User: An arginine juts from the target strand at the center of this site, with both a glutamate and an arginine of the binder nearby. The target is a putative AsnC family transcriptional regulator from Gammaproteobacteria, and the design is a 63-residue minibinder.

Target: MDKFDQNILACLTENARQSNAEIARKVGLSRSAVSERIRKMEEKGLILGYRADLTPQESKVAAYFQLYFSQSCCDEVEVIIRPYTEIKSCHSTSGDVDMIIFAEAEGITELNELRNRLEKLPKLTRIVTHTVLEERIRR

Starting binder: DPADAPARQVLPVRRGGRPLVIELAFDPRSYTPAQRRRLSRRGRRILDLQARYFDRLAAEAAQ

Computed backbone of the complex, before any changes:
């Protein structure tokens, strides 16, 4: 990835609705060169996609789950939880917590159902729930 | 301040004969009126929903 690609990505991060012409003017390339570079970055999976940031619906709830296992099984667990669309991120972390999951659900019932599924994960010994009471910053 | 933090809720259970600790990082019912006032309206609503969720969890664990 060269300097031009980095500058194009910065433009898209700031405003993905900018035209190729506007980006081209900012980075010093032709419109067609910008279009081709963006297409290649999409094909390579460097750009995963585009989405709108929405104001959260009033009924939605969110939580972080800290998971502890009796032995290392992160790859096995990843396969099991991948279909759970409520999970927005899952990280294996340093320290005594093995995995941290951030999840969003349509309501508290749906969040409980997710937790029930997580309770059944192999070798899970402890699950700690931190319910989100307020979102302070969203990027 | 950690001295003002609500109490944790810890529920040791067995799932299919296997021990498991289910823990909520706070007990919604231990919030004082002062602690509740520091929350937004949305936050207080979620706290109350969490109390009902805990009741369900405790009832399920008792079965």
């Amino acid at each position: 990835m060269d300097k031009f690609d980095q500058n194009i990505l910065a433009c898209l991060t700031e405003n993905a609705r900018q035209s190729n012409a506007e980006i081209a003017r900012k980075v010093g390339l032709s419109r067609s060169a910008v279009s081709e570079r963006i297409r290649k970055m999409e094909e390579k999976g460097l750009i995963l996609g585009y989405r709108a940031d929405l104001t959260p619906q009033e009924s939605k709830v969110a939580a972080y789950f800290q998971l502890y296992f009796s032995q290392s099984c992160c790859d096995e667990v990843e396969v099991i939880i991948r279909p759970y669309t409520e999970i927005k991120s899952c990280h294996s972390t340093s320290g005594d917590v093995d995995m941290i999951i951030f999840a969003e659900a349509e309501g508290i019932t749906e969040l409980n159902e997710l937790r029930n599924r997580l309770e059944k994960l192999p070798k899970l010994t402890r699950i700690v729930t931190h319910t989100v009471l307020e979102e302070r910053i969203r990027r | 301040d950690p001295a003002d933090a609500p109490a944790r809720q810890v529920l040791p259970v067995r799932r299919g004969g296997r021990p498991l600790v289910i823990e909520l990082a706070f007990d919604p019912r231990s919030y004082t009126p002062a602690q509740r006032r520091r929350l937004s309206r949305r936050g207080r609503r979620i706290l109350d929903l969490q109390a009902r969720y805990f009741d369900r969890l405790a009832a399920e664990a008792a079965q």

How do they fit together?

Expert: The binder's second strand pairs with the backbone of target Thr125, Ile127 and Thr129, and binder Glu23 forms a salt bridge with that target arginine, Arg126. The binder's second helix adds contacts alongside. Every structure and binding effect here is a model's prediction, not an experimental finding.

User: If the Leu20Lys/Arg42Ile candidate were built, would it bind better than the start?

Expert: Probably not; it is predicted to fall short. Binder Leu20 rests against target Glu119, Leu124, Thr125 and Arg126, while Arg42, on the binder's helix, hydrogen-bonds to the backbone of target Glu58 and Lys60. The candidate has no reliable pose, but lysine would add charge near Arg126, and isoleucine's side chain cannot donate hydrogen bonds.

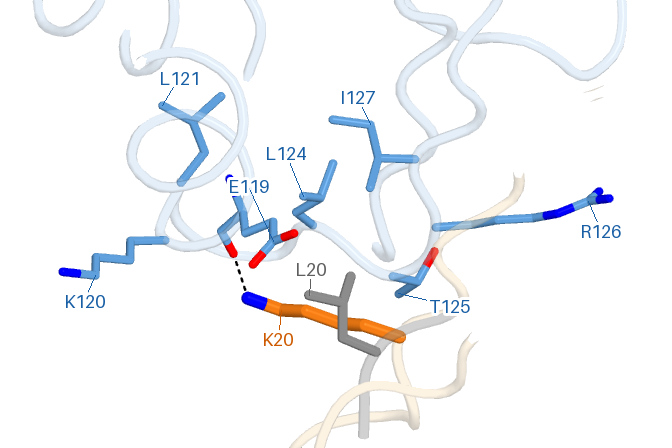
Leu20Lys near target Glu119, Leu124 and Arg126, with the old side chain gray, the new one orange and target residues blue. Dashes in these pictures mark polar contacts in a single prediction; the description keeps to bonds found in a majority of the models.

User: After Arg15Tyr/Gly43Gln, how well does it bind?

Expert: Better, the model predicts, so this becomes the current lead. On the binder's first strand, position 15 trades a salt bridge with target Glu119 for packing against Lys120. On its helix, Gln43 meets target Leu133, which glycine only grazes, and hydrogen-bonds to Glu134. Binder Arg18 also gains bonds to the target backbone, though some helix contacts disappear.

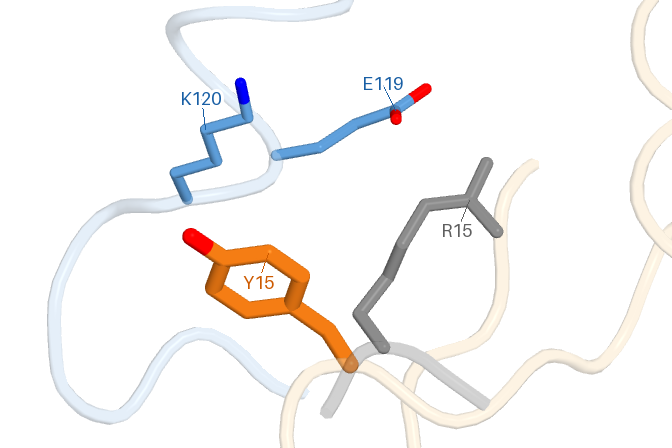
Arg15Tyr beside target Glu119 and Lys120.

User: Is Arg18Ile/Glu23Phe worse at binding than the current lead?

Expert: Yes, far worse in the prediction. Binder Arg18 hydrogen-bonds to the backbone of target Leu121 and Leu124, and Glu23 pairs with target Arg126. Neither hydrophobic replacement can supply those side-chain bonds, a plausible cause, though the new arrangement is uncertain.

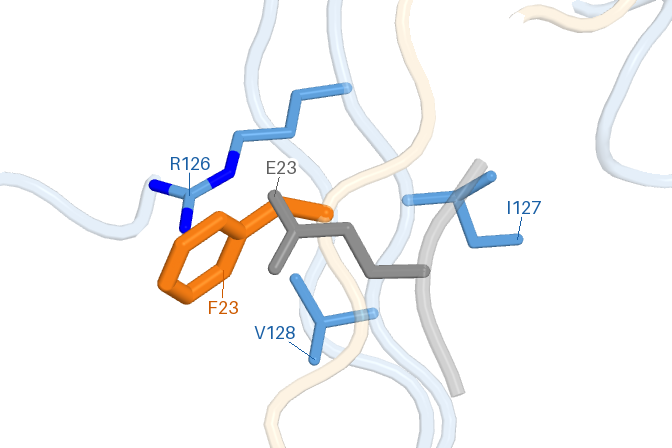
Glu23Phe laid onto the earlier design's pose, beside target Arg126, Ile127 and Val128.

User: What does Arg18Lys/Leu49Lys do to affinity?

Expert: It lowers predicted affinity, and the binder's placement becomes unclear. Lysine keeps the charge of binder Arg18 but lacks the forked tip suited to bridging backbone carbonyls. On the helix, Leu49 lies against target Ile108, where a charge may be unwelcome.

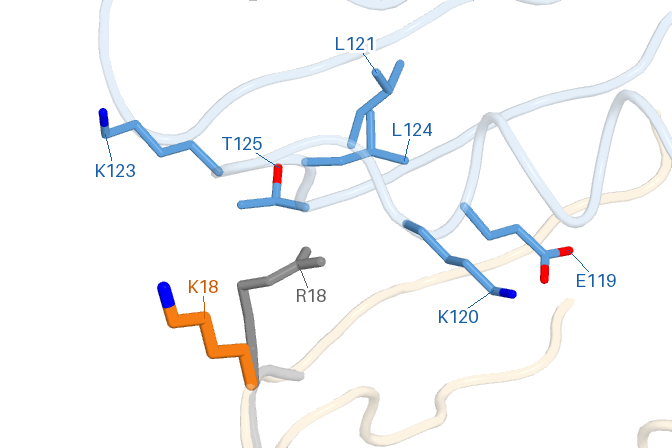
Arg18Lys near target Leu121, Lys123 and Leu124.

User: Would Arg8His/Ala25Thr beat the current lead?

Expert: Probably not; it is expected to bind less well. Removing binder Arg8 should ease repulsion from target Arg126, yet no net benefit appears. Binder Ala25, just past the strand, bonds to the backbone of target Thr129 and touches His130. Branched threonine might crowd that spot, but there is no dependable structure to show it.

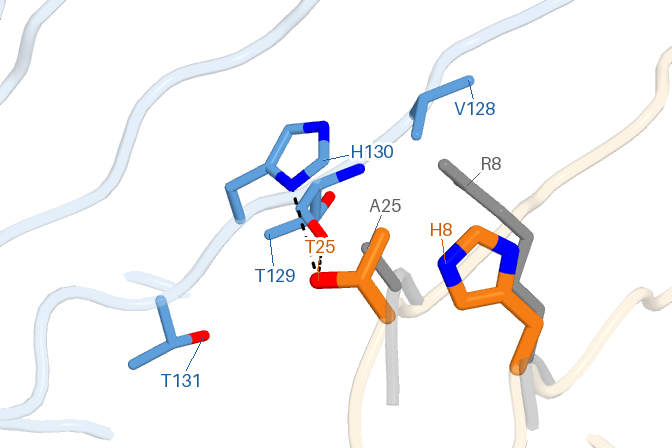
The Arg8His/Ala25Thr candidate, with target Val128, Thr129, His130 and Thr131.

User: How well does it bind after Tyr15Arg/Ser40Ala?

Expert: About as well as before, by prediction, so the current lead stays. Binder Arg15 regains its bridge to target Glu119 in place of tyrosine's contact with Lys120, and loop position 40 has no steady contact either way. This suggests that Gly43Gln accounts for the earlier gain.

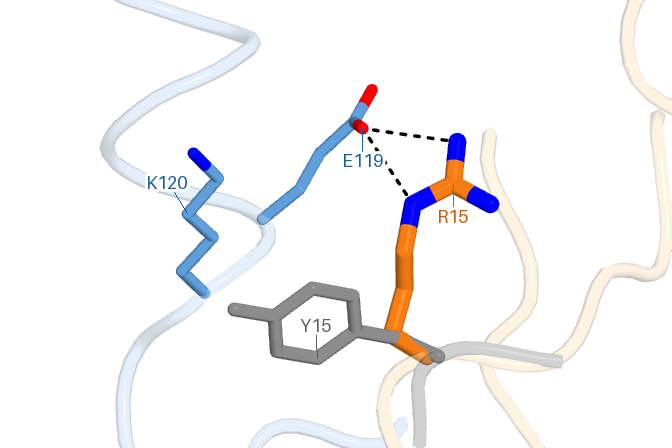
Tyr15Arg beside target Glu119 and Lys120.

User: Is Gln43Leu/Leu57Gly a weaker binder than the current lead?

Expert: Yes, it is modelled as much weaker, with no trustworthy pose. Leucine cannot keep the hydrogen bond from binder Gln43 to target Glu134. Binder Leu57 only brushes target Arg115 and Glu119, so any harm from glycine may come from loosening the helix.

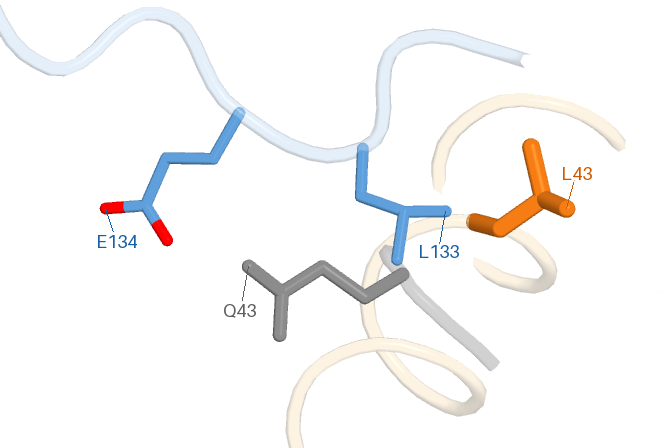
Gln43Leu next to target Leu133 and Glu134.

User: What does Tyr15Gln/Leu24Asn do to affinity?

Expert: It raises predicted affinity greatly, and both changes enter the current lead. Binder Gln15 lies against target Glu119 as well as Lys120, Asn24 has less contact with target Thr129 than leucine does, and binder Gln50 regains a hydrogen bond to target Thr131. These modest shifts don't readily explain so large a gain, and neither change can be credited alone.

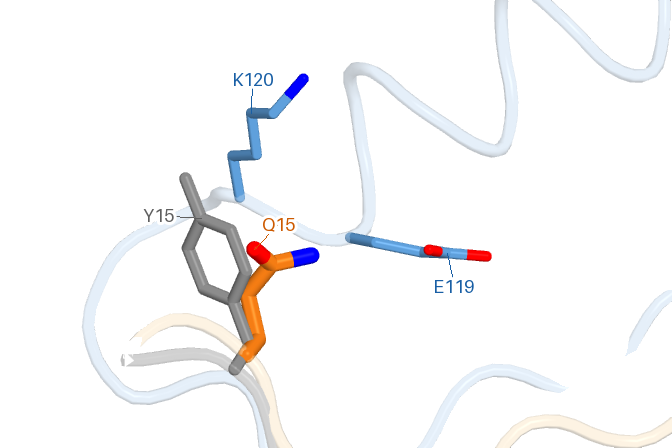
Tyr15Gln with target Glu119 and Lys120.

User: Assuming Leu20Trp/Tyr53His were built, would it outdo the current lead?

Expert: Probably not; its computed binding falls far short, and its pose is unresolved. Tryptophan may be too bulky for the place binder Leu20 occupies by target Leu124. On the helix, Tyr53 covers target Ile108, Thr109 and Asn112 and hydrogen-bonds to Thr109, a reach the smaller histidine may lack.

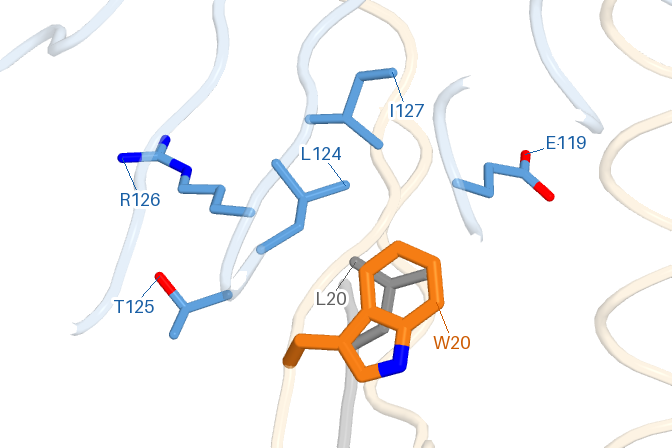
Leu20Trp among target Glu119, Leu124, Thr125 and Arg126.

User: After Glu23Trp/Phe54His, how does binding look?

Expert: Much poorer, according to the model, which cannot place this candidate with confidence. Tryptophan removes the charge that pairs binder Glu23 with target Arg126, while histidine alters the helix ring resting on target Arg115. Either could contribute.

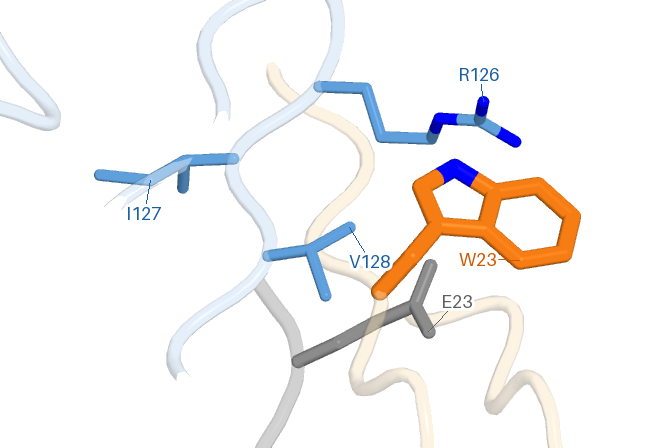
Glu23Trp beside target Arg126, Ile127 and Val128.

User: Does Gln50Asp/Leu57Trp bind worse than the current lead?

Expert: Yes, it is predicted to. Binder Gln50 touches target Ile108 and hydrogen-bonds to Asn112 and Thr131; aspartate keeps only the Thr131 bond and adds a salt bridge to target Arg115. Binder Trp57 newly bonds to target Glu119, but Ile22 loses its packing against target Ile127. The new polar contacts apparently do not repay the losses.

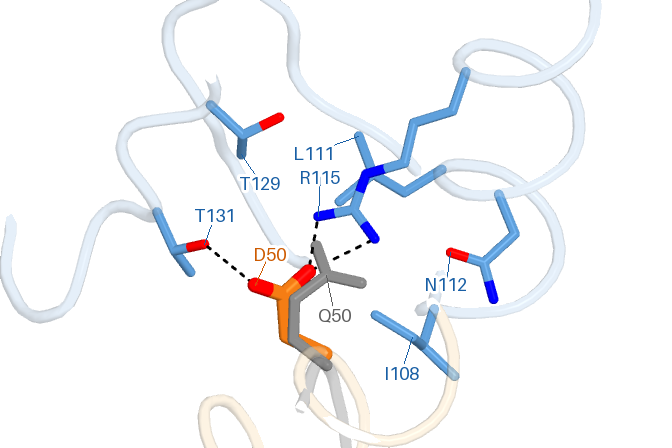
Gln50Asp among target Ile108, Asn112, Arg115 and Thr131.

User: How does Val21Ala/Tyr53Gly affect affinity?

Expert: Computed affinity drops sharply. Binder Ala21 keeps valine's backbone bonds to target Thr125 and Ile127, but Gly53 loses nearly all of tyrosine's contact with the target helix. The binder shifts, and its Arg42 and Ile46 let go of their partners. Losing the ring seems the likelier cause.

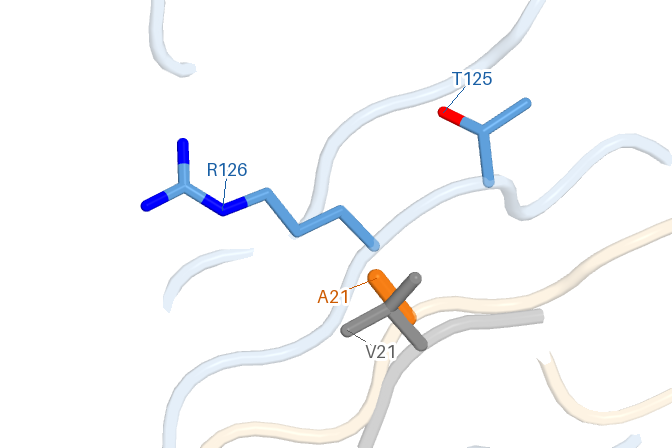
Val21Ala next to target Thr125 and Arg126.

User: Would an Ile22Tyr/Gln43Leu candidate bind more tightly than the current lead?

Expert: Probably not; it is predicted to trail badly. Binder Tyr22 keeps isoleucine's contacts with target Glu119 and Ile127, adds a bond to Glu119 and reaches Arg115. Binder Leu43 still meets target Leu133, but Arg18 loses its bond to target Leu121. The contacts hardly explain so large a drop, although both candidates carrying Leu43 fare poorly.

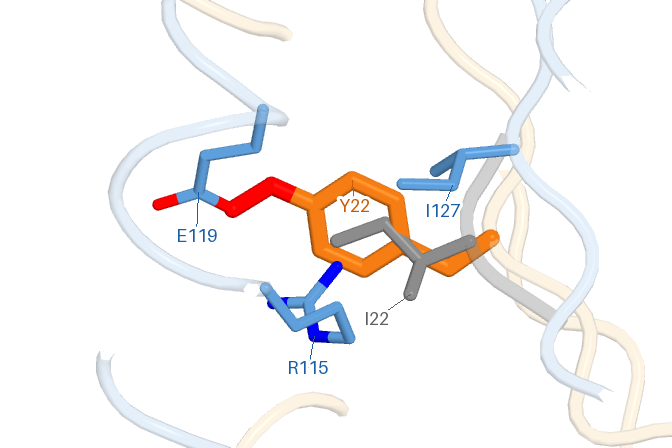
Ile22Tyr among target Arg115, Glu119 and Ile127.

User: With Arg42Lys/Phe54Trp, how well does it bind?

Expert: Less well than before, the model suggests. Binder Lys42 loses arginine's hydrogen bonds to the backbone of target Glu58 and Lys60, while Trp54 sits against target Arg115 as phenylalanine does. Positive charge alone seems insufficient at position 42.

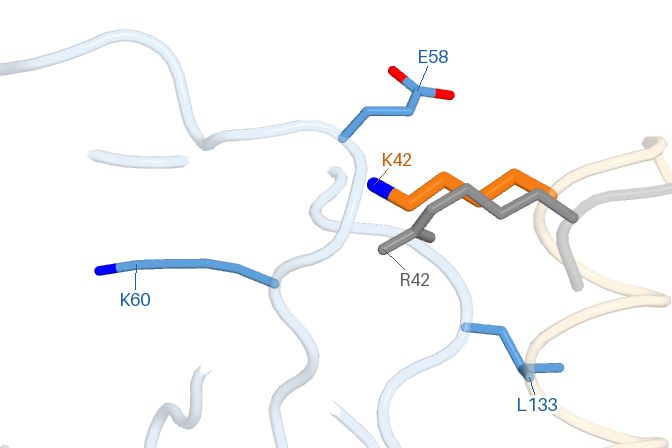
Arg42Lys near target Glu58, Lys60 and Leu133.

User: Is Leu20Val/Glu23Asp worse than the current lead?

Expert: Yes, its predicted binding is far worse. Binder Asp23 keeps the strand pairing and the bridge to target Arg126. Val20, however, retains only target Leu124 among leucine's partners, and binder Ile22 comes away from target Ile127. Shorter side chains may leave the strand underpacked.

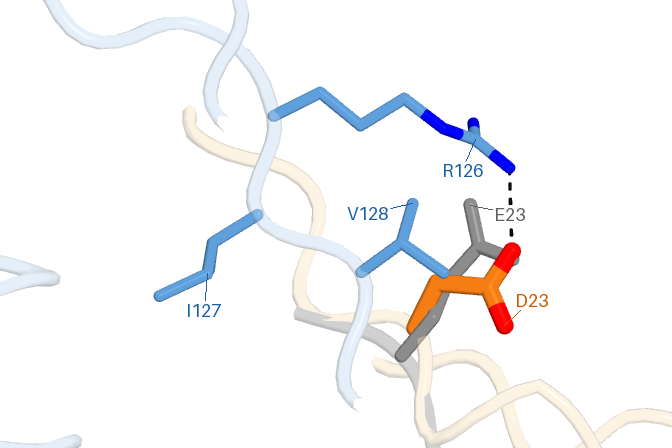
Glu23Asp beside target Arg126, Ile127 and Val128.

User: What does Ala25Ser/Phe54Leu do to affinity?

Expert: It raises computed affinity, making this the current lead. Binder Ser25 keeps alanine's contacts and adds hydrogen bonds to target His130 and the Thr129 backbone. Leu54 largely withdraws from target Arg115, which binder Asn24 and Tyr53 now engage, although Gln50 loses its bond to target Thr131. The small hydroxyl, the rearrangement or both may help.

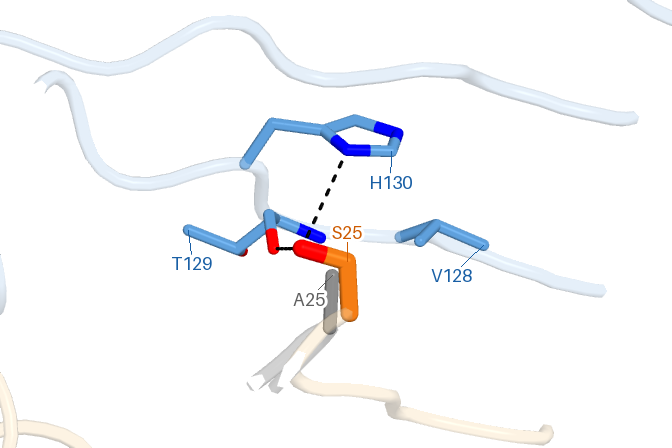
Ala25Ser with target Val128, Thr129 and His130.

User: If Val21Tyr/Glu23Met were built, would it beat the current lead?

Expert: Probably not; much weaker binding is expected, and no convincing pose emerges. Binder Val21 and Glu23 both contact target Arg126. Methionine cannot form the salt bridge, and tyrosine may crowd the same arginine.

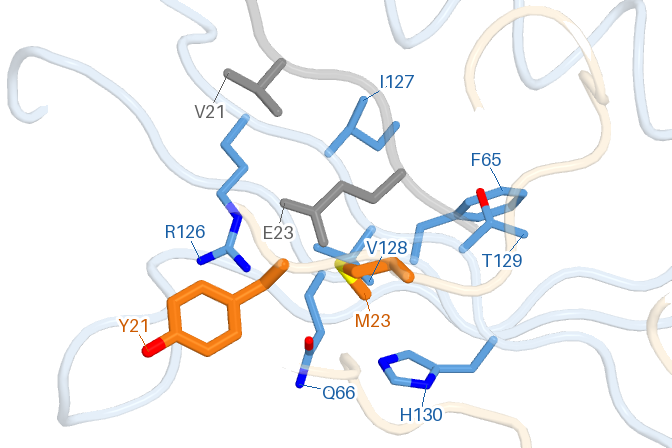
Val21Tyr/Glu23Met laid onto the earlier design's pose, near target Phe65, Gln66, Arg126 and Val128.

User: After Pro19Leu/Ser25Pro, how well does it bind?

Expert: Far less well, by prediction. Binder Pro19 only skims target Leu124 and Thr125, whereas Ser25 bonds to target Thr129 and His130. Proline lacks both the hydroxyl and the backbone amide hydrogen, so it may disrupt the end of the pairing, though the bound geometry is uncertain.

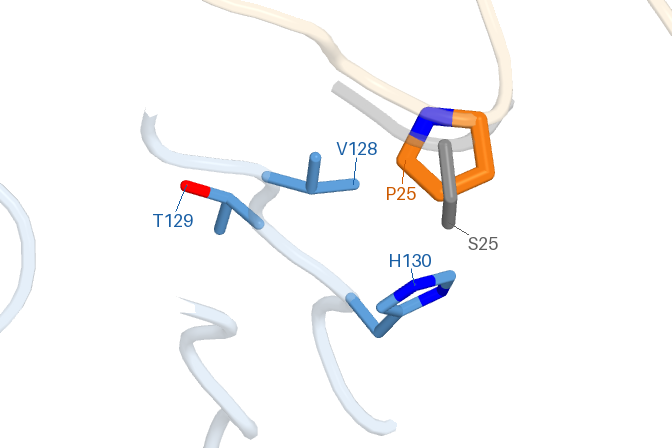
Ser25Pro beside target Val128, Thr129 and His130.

User: Which design comes out best overall?

Expert: The one carrying Arg15Gln/Leu24Asn/Ala25Ser/Gly43Gln/Phe54Leu, which is predicted to bind far better than the start.

Its sequence: DPADAPARQVLPVRQGGRPLVIENSFDPRSYTPAQRRRLSRRQRRILDLQARYLDRLAAEAAQ

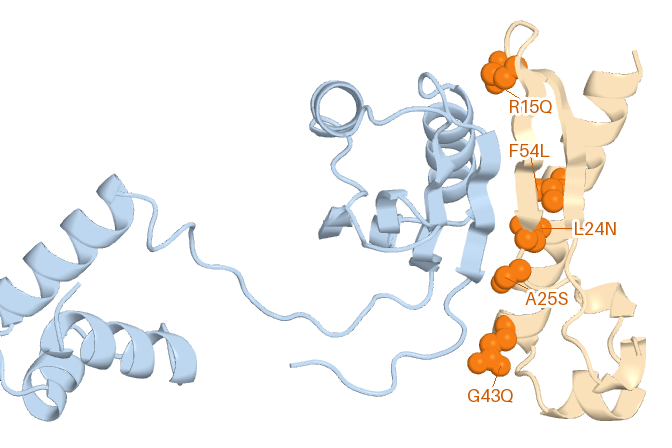
The whole final complex, with the target pale blue, the binder pale orange and side chains that differ from the start as orange spheres.

User: What does this target want from a binder?

Expert: The predictions favor a strand paired with target Thr125, Ile127 and Thr129. Along it, they favor binder Arg18 for backbone bonding, medium-sized aliphatic Leu20, Val21 and Ile22 for packing, and Glu23 opposite target Arg126. Neutral polar residues suit the flanks: binder Gln15 by target Lys120, Asn24 by target Arg115 and Ser25 by target His130.

On the binder's helix, they favor Arg42 reaching the target backbone, Gln43 by target Leu133, Leu49 and Gln50 against target Ile108, and Tyr53 across the target helix, with leucine beside it at 54.

Because the changes come in pairs, these preferences are inferences. The predictions argue against removing the binder's charge at 23, resizing its strand's packing residues at 20 to 22, swapping Arg18 or Arg42 for lysine, putting glycine in the helix, or placing threonine or proline at 25.